The target was [ribosomal protein bS18]-alanine N-acetyltransferase from Pseudomonadota.

Target sequence: MLKRKNTNINFLYDIYCSVKDNNEKKWGKAEFTEFIQKKHNIFILSEPNPVGYLKATITKDQMEIISFIIDKKFRKKGIGKALLNKVLVIAANKKVNSIFLEVSVENKIAINLYKKSNFLKVGERKNYYSRKDRKVNAYIMKLNFS

Starting minibinder: EVVVPKEDLKKVRKRLNKAILTGDPKKFVKVLREILKEYGVDDVDFLSEEEVEDLPGPILFFNKDKGELYVFFNDGDDIIFIVFSVEQ

Folding the sequences together gives this model.
Amino acid sequence: MLKRKNTNINFLYDIYCSVKDNNEKKWGKAEFTEFIQKKHNIFILSEPNPVGYLKATITKDQMEIISFIIDKKFRKKGIGKALLNKVLVIAANKKVNSIFLEVSVENKIAINLYKKSNFLKVGERKNYYSRKDRKVNAYIMKLNFS
Amino acid sequence: EVVVPKEDLKKVRKRLNKAILTGDPKKFVKVLREILKEYGVDDVDFLSEEEVEDLPGPILFFNKDKGELYVFFNDGDDIIFIVFSVEQ
Repeated sequence: MLKRKNTNINFLYDIYCSVKDNNEKKWGKAEFTEFIQKKHNIFILSEPNPVGYLKATITKDQMEIISFIIDKKFRKKGIGKALLNKVLVIAANKKVNSIFLEVSVENKIAINLYKKSNFLKVGERKNYYSRKDRKVNAYIMKLNFS
Repeated sequence: EVVVPKEDLKKVRKRLNKAILTGDPKKFVKVLREILKEYGVDDVDFLSEEEVEDLPGPILFFNKDKGELYVFFNDGDDIIFIVFSVEQ
């Protein structure tokens, strides 16, 4: 059954907002809607049930993973690996040359996942994230498809 | 809403996920049209493989508890929402 487009956007946005994370500020509905309507943007939900998502964008021949969230109740169950593997397959099929991302130096679980997927640390940004009364550095990590 | 036998929902989900992973929206539309016709939806002309070349990828959401598979995709004009559910 097909439904009106405005209802479809509201339903999808509610799903996006339902994925919990303490450190990520959710986009507003207008920004989220604009993102999912552009051909170079990628939004993937976890399966089964949407307890995680991944947002990415392709500019020229590079992909950037913008955000990658798994509800903390559902971490360490392979859901993050499955989402990352999906975006890696999409990137290869779209023939991008590389994927890059920023990740908090404190996020050891994500860093290890990226390393196991052949991402390499290629830089570091000082005081990139704000955490209440302190700043946290970010690693820049990159995967090349050469 | 497309009602399918209980054992078919996993097969439909697998076929659609495989098509999504190609990153090719034409392949996704082709597979979706085939599935719809297999389950008795004959009017699939609104799904043109040739018009979706530059569209964003589809989004799947599987509600395992309700036995429902939701498919969101942009057909060039609108975001379309299709539900595959288990017959009961």

All structures and outcomes here were computed, and binding was never measured.

## Mutant 1

Binder leucine 55, a loop residue grazing target Lys39, was changed to methionine. The mutation was annotated as neutral for predicted affinity and was not kept. No reliable binding pose emerged to explain why.

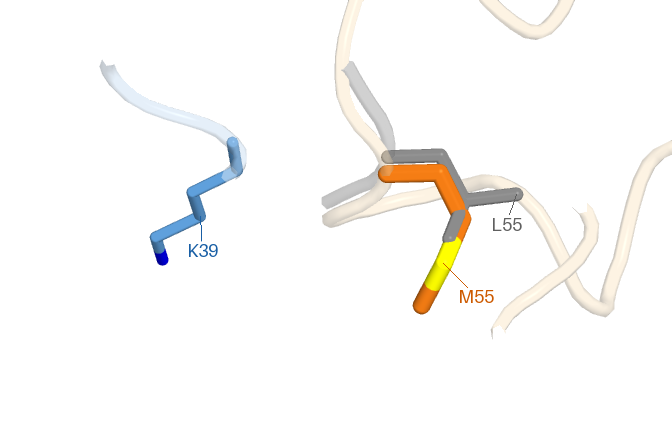
Leucine 55 to methionine near target Lys39, with the old side chain gray, the new one orange and the target blue. These views use one predicted model apiece and draw its polar contacts as dashes; a bond that most other predictions lack is treated as absent in the text.

## Mutant 2

Phenylalanines 61 and 72, on binder strands, both became tyrosine. Phe61 had packed against target Ile15, Leu45 and Pro50, and Phe72 against Phe11 and Leu12. The mutant was predicted to perform worse than the parent sequence. Its placement was uncertain, but burying a hydroxyl in this nonpolar patch may have been costly at either site.

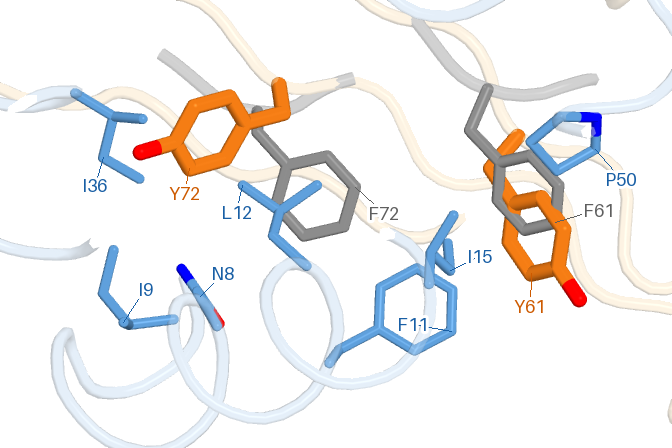
Phenylalanines 61 and 72 to tyrosine, with target Phe11, Leu12, Ile15 and Pro50.

## Mutant 3

The mutations were glycine 57 to phenylalanine and isoleucine 79 to leucine. Loop residue Gly57 had no steady partner, while Ile79 touched target Ile36 and made a backbone hydrogen bond to Asn8. Per the model, the pair probably boosted affinity greatly, and this became the parent sequence. Phe57 lay against target Ile42 and Ile90, whereas Leu79 made only glancing contacts. The new hydrophobic packing was a plausible cause, although neither mutation was tested alone.

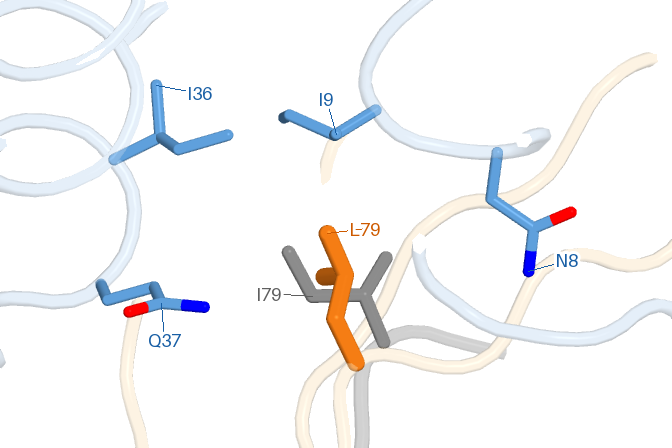
Isoleucine 79 to leucine, with target Asn8, Ile9, Ile36 and Gln37.

## Mutant 4

On the binder's fourth strand, aspartate 78 went to glutamate and phenylalanine 81 to serine. Asp78 had brushed target Lys5, and Phe81 had rested on Asn8 and Phe11. The computed annotation was affinity-enhancing, and both were carried forward. Glu78 packed against target Lys5, Ser81 hydrogen-bonded to Asn8, and binder Leu79 gained a backbone bond to Asn8. Together the changes may have seated the strand better along this polar target loop.

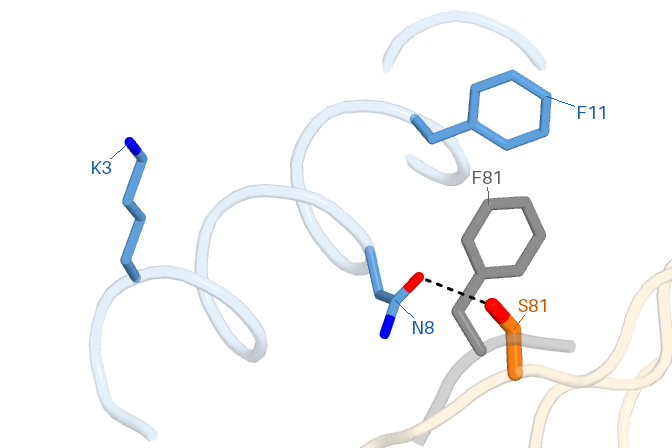
Phenylalanine 81 to serine, with target Lys3, Asn8 and Phe11.

## Mutant 5

This mutant changed leucine 21 to arginine, phenylalanine 57 to asparagine and aspartate 65 to tyrosine. On the target, Leu21 had contacted Lys86, Ile90 and Asn93; Phe57 had covered Ile42, Ile90 and Lys94; and Asp65 had hydrogen-bonded to Asn49. Predicted binding was far worse than for the parent sequence. The pose was unresolved, but polar replacements around target Ile90 plausibly spoiled hydrophobic packing.

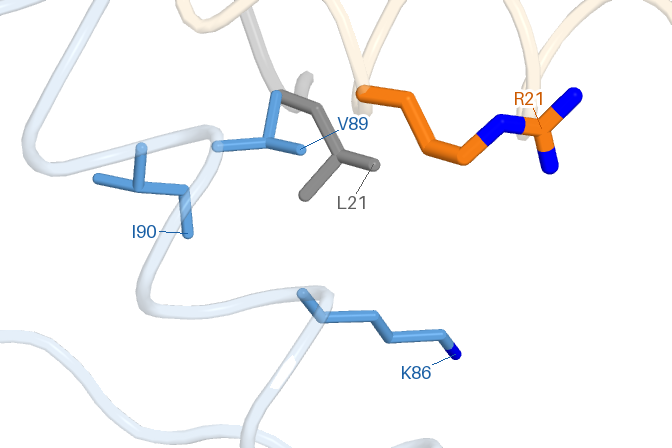
Leucine 21 to arginine, with target Lys86, Val89 and Ile90.

## Mutant 6

Aspartate 54 went to glutamate, isoleucine 59 to leucine and glutamate 78 to tyrosine. Asp54 had formed a salt bridge with target Lys39, Ile59 had sat among Leu12, Ile36 and Phe43, and Glu78 had touched Lys5. According to the model, the combination probably lowered affinity sharply. Without a dependable pose, the loss could not be traced to any contact.

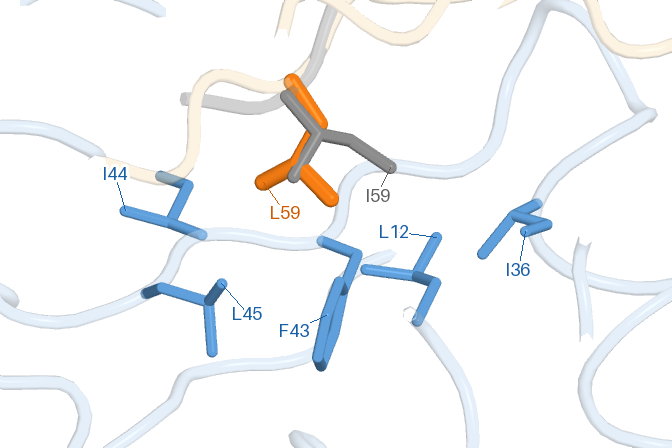
Isoleucine 59 to leucine, with target Leu12, Ile36 and Phe43.

## Mutant 7

The mutations were phenylalanine 62 to serine and serine 81 to proline. Phe62 had packed against target Pro48 and bonded backbone to backbone with Asn49; Ser81 had hydrogen-bonded to Asn8. The prediction marked the pair as affinity-reducing. Ser62 still touched Pro48 and Pro81 touched Asn8, but both hydrogen bonds disappeared. Their loss may have mattered, as may proline's poor fit in strands.

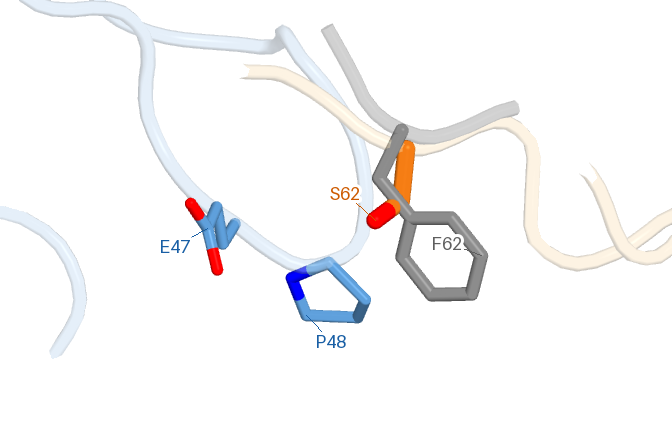
Phenylalanine 62 to serine, with target Glu47 and Pro48.

## Mutant 8

Leucine 60, which skimmed target Leu45 and Glu47, became histidine, and phenylalanine 62, against Pro48 and Asn49, became leucine. In the model, this mutant fared far worse than the parent sequence. His60 hydrogen-bonded to target Glu47, but binder Asn17 lost its own bond there, and Leu62 lacked the backbone bond to Asn49. The new interaction apparently did not repay those losses.

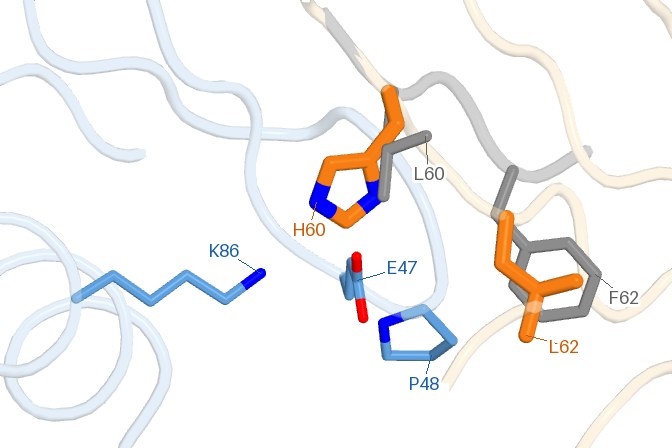
Leucine 60 to histidine and phenylalanine 62 to leucine, with target Glu47, Pro48 and Lys86.

## Mutant 9

Arginine 13 went to glutamate and leucine 60 to phenylalanine. Arg13, on the first helix, had formed a salt bridge with target Glu47, which Leu60 lightly touched. The calculation suggested much lower affinity. No trustworthy pose resulted; repulsion between the glutamates was a likely factor, though the bulkier Phe60 could have contributed.

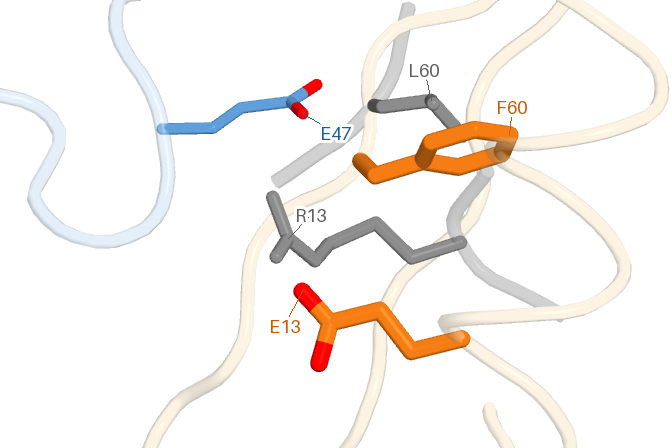
Arginine 13 to glutamate and leucine 60 to phenylalanine, with target Glu47.

## Mutant 10

This mutant combined isoleucine 59 to valine, phenylalanine 72 to proline and glutamate 78 to aspartate. Ile59 had contacted target Leu12, Ile36 and Phe43; Phe72 had met Asn8, Phe11 and Leu12; and Glu78 had touched Lys5. The computed annotation was strongly affinity-reducing. The binder could not be placed reliably. Smaller side chains may have uncovered target Leu12, and proline may have distorted the third strand.

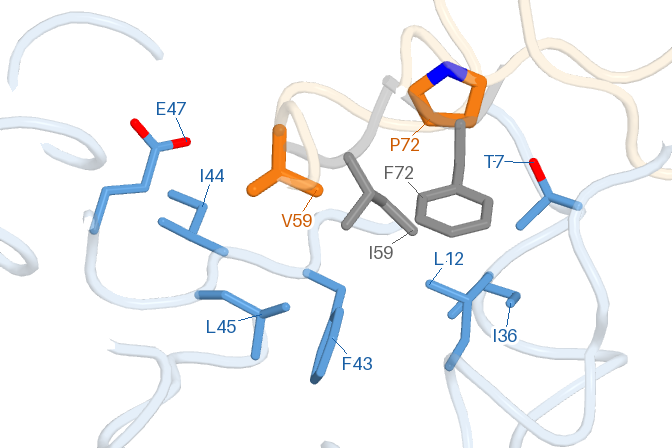
Isoleucine 59 to valine and phenylalanine 72 to proline, with target Leu12, Ile36 and Phe43.

## Mutant 11

Serine 81, hydrogen-bonded to target Asn8, was changed to aspartate. Predicted performance was on par with the parent sequence, which was retained. Asp81 only grazed target Thr7, and the backbone bond from binder Leu79 moved from Asn8 to Thr7, perhaps reflecting an adaptable target loop.

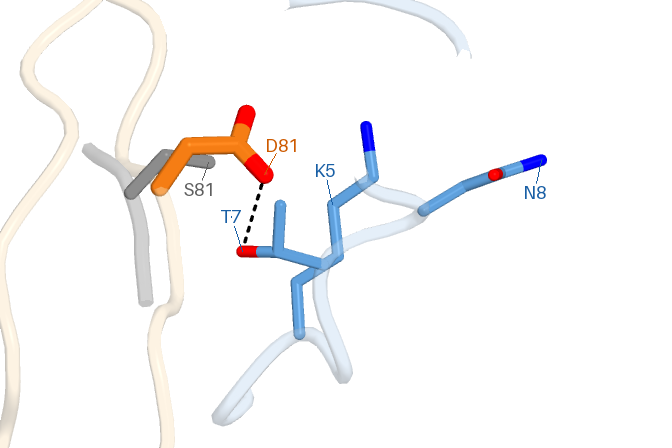
Serine 81 to aspartate, with target Lys5, Thr7 and Asn8.

## Mutant 12

Asparagine 74, on the third strand and without a steady target contact, was changed to methionine. Per the model, this probably raised affinity, and it was kept. Met74 reached target Gln37, while binder Leu79 gained packing against Leu12 and Ile36, and binder Pro56 against Lys39. The longer, nonpolar side chain likely filled space beside the target helix.

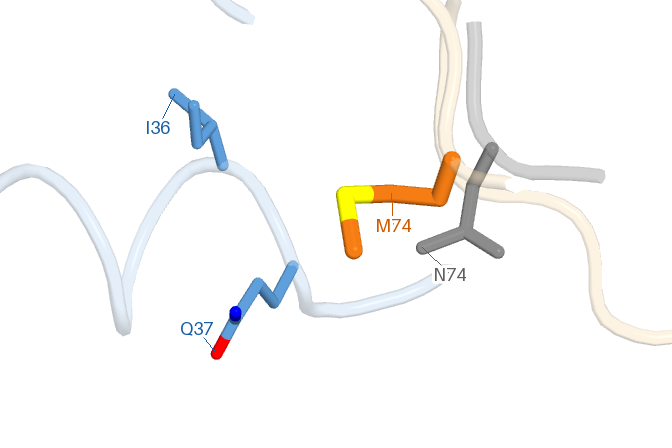
Asparagine 74 to methionine, with target Ile36 and Gln37.

## Mutant 13

Phenylalanine 62, against target Pro48 and Asn49, was changed to threonine. The prediction was affinity-neutral, so the parent sequence stood. Thr62 gave up the Pro48 packing but held the backbone bond to Asn49. The ring seemed dispensable, perhaps because beta-branched threonine suits strand geometry.

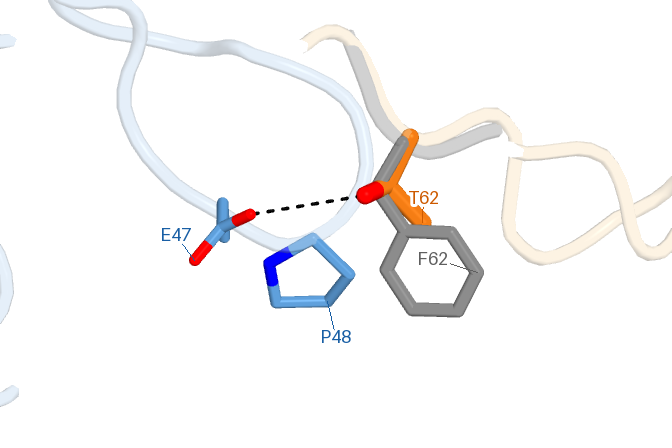
Phenylalanine 62 to threonine, with target Glu47 and Pro48.

## Mutant 14

Phenylalanine 62 to threonine was combined with aspartate 75 to valine and isoleucine 80 to leucine. Phe62 had engaged target Pro48 and Asn49, Asp75 had no lasting contact, and Ile80 had brushed Asn8. The mutant was predicted to outperform the parent sequence and replaced it. Thr62 kept both contacts, Val75 grazed target Arg4, and Leu80 packed against Arg4 and Asn6. Binder Glu51 also gained a salt bridge to Arg4. Since threonine alone had been neutral, the gain probably required one or both of the other mutations.

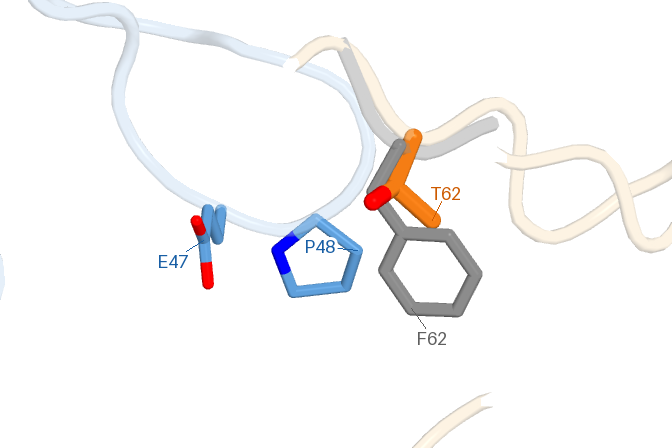
Phenylalanine 62 to threonine, beside target Glu47 and Pro48.

## Mutant 15

Proline 56 went to phenylalanine, phenylalanine 61 to tyrosine and leucine 79 to arginine. Pro56 had lain along target Gln37 through Lys39, Phe61 against Ile15, Leu45 and Pro50, and Leu79 against Thr7, Ile9 and Leu12. The model indicated a probable large drop in affinity. Phe56 and Tyr61 kept those partners, but Arg79 left Leu12, and binder Thr62 and Lys64 lost their backbone bonds to target Asn49. A charge beside the hydrophobic patch may have helped shift the binder.

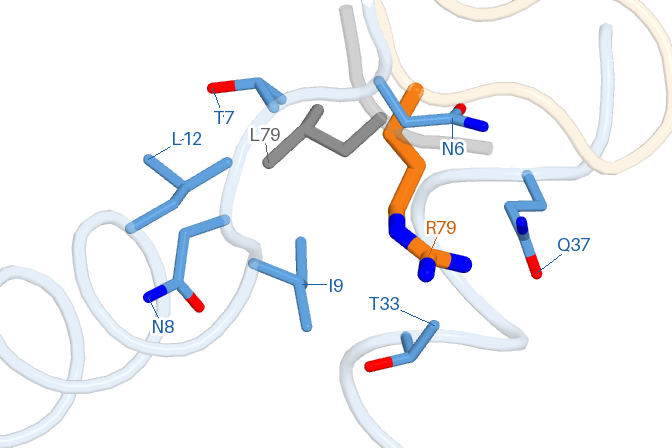
Leucine 79 to arginine, with target Asn6, Thr7, Ile9 and Leu12.

## Mutant 16

Phenylalanine 61, against target Ile15, Leu45 and Pro50, became tyrosine, and valine 75, just reaching Arg4, became isoleucine. The computed annotation was affinity-neutral, and neither was kept. Both residues preserved those contacts. Tyr61 thus appeared tolerable, pointing to its companion mutations in mutants 2 and 15.

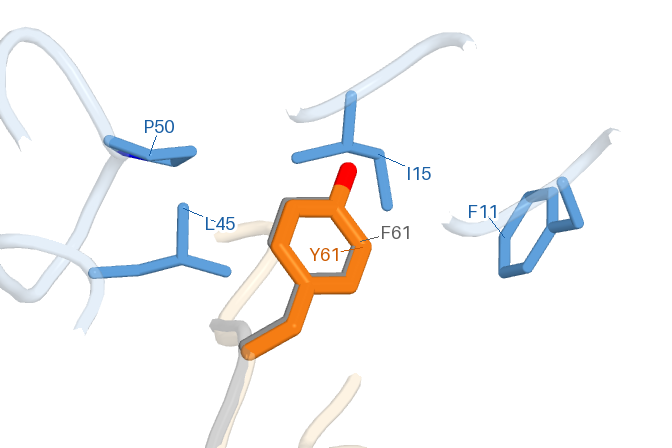
Phenylalanine 61 to tyrosine, with target Phe11, Ile15, Leu45 and Pro50.

## Mutant 17

Binder leucine 47, a loop residue in faint contact with target Arg4, was changed to glutamate. Modelled binding fell far below that of the parent sequence. The glutamate found no steady partner, binder Phe46 came off target Leu2, and binder Glu51 lost its salt bridge to Arg4. The leucine may have held these neighbors in position.

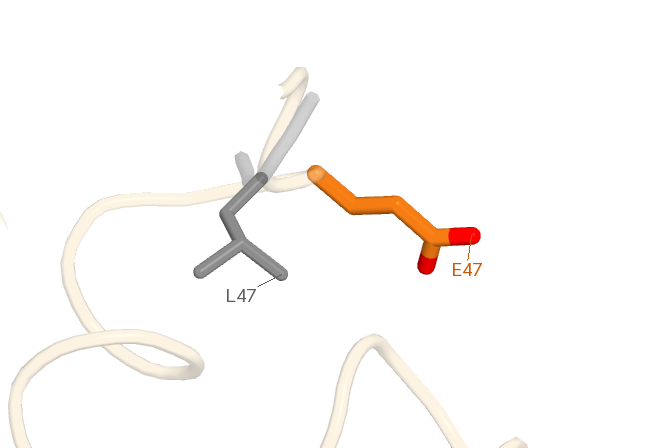
Leucine 47 to glutamate, with the old binder laid onto the new pose and no target residue near enough to draw.

## Mutant 18

The mutations were leucine 21 to isoleucine, glutamate 51 to lysine and threonine 62 to alanine. Leu21 had contacted target Lys86, Val89, Ile90 and Asn93; Glu51 had paired with Arg4; and Thr62 had engaged Pro48 and Asn49. Per the model, affinity probably fell steeply. Ile21 preserved its contacts, but Lys51 had none and Ala62 lost the Asn49 backbone bond. Either the charge reversal or the weakened backbone pairing could have been responsible.

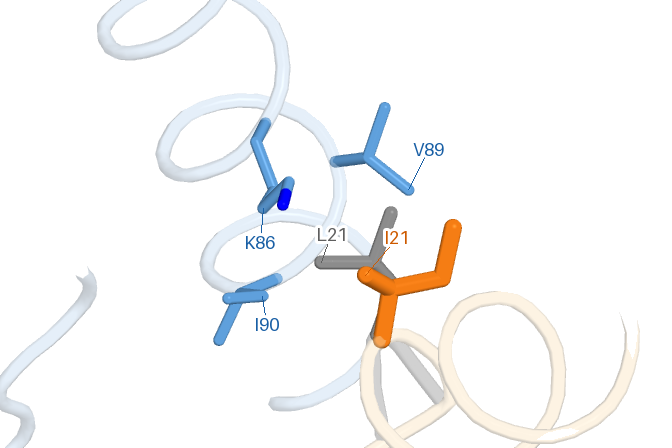
Leucine 21 to isoleucine, with target Lys86, Val89 and Ile90.

## Final design

Mutant 14 was the best overall, with a confidently modelled interface and far better predicted binding than the start. It carried Phe57, Thr62, Met74, Val75, Glu78, Leu79, Leu80 and Ser81.

Final sequence: EVVVPKEDLKKVRKRLNKAILTGDPKKFVKVLREILKEYGVDDVDFLSEEEVEDLPFPILFTNKDKGELYVFFMVGDELLSIVFSVEQ

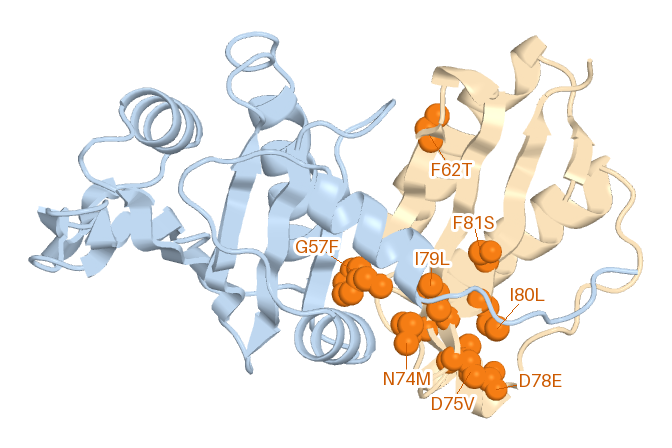
The final complex, with the target pale blue, the binder pale orange and the changed side chains as orange spheres.

The predictions favored a hydrophobic binder sheet, with Ile59, Phe61, Phe72 and Leu79 covering the target patch around Phe11, Leu12, Ile15 and Leu45, and Met74 extending to Ile36 and Gln37. They also favored nonpolar Leu21 and Phe57 around target Ile90.

At the edges, the preferred design matched charges, pairing binder Arg13 with target Glu47, and binder Glu51 and Glu78 with target Arg4, where Leu80 also packed. Binder position 62 accepted phenylalanine or threonine, both able to keep the backbone bond to target Asn49, and position 81 accepted serine or aspartate.

The predictions disfavored glutamate in place of binder Leu47, despite that residue's scant target contact. Mutants with prolines in strands, reversed salt-bridge charges or polar residues at binder positions 21, 57 and 79 also fared poorly, although those changes were only tried in combinations.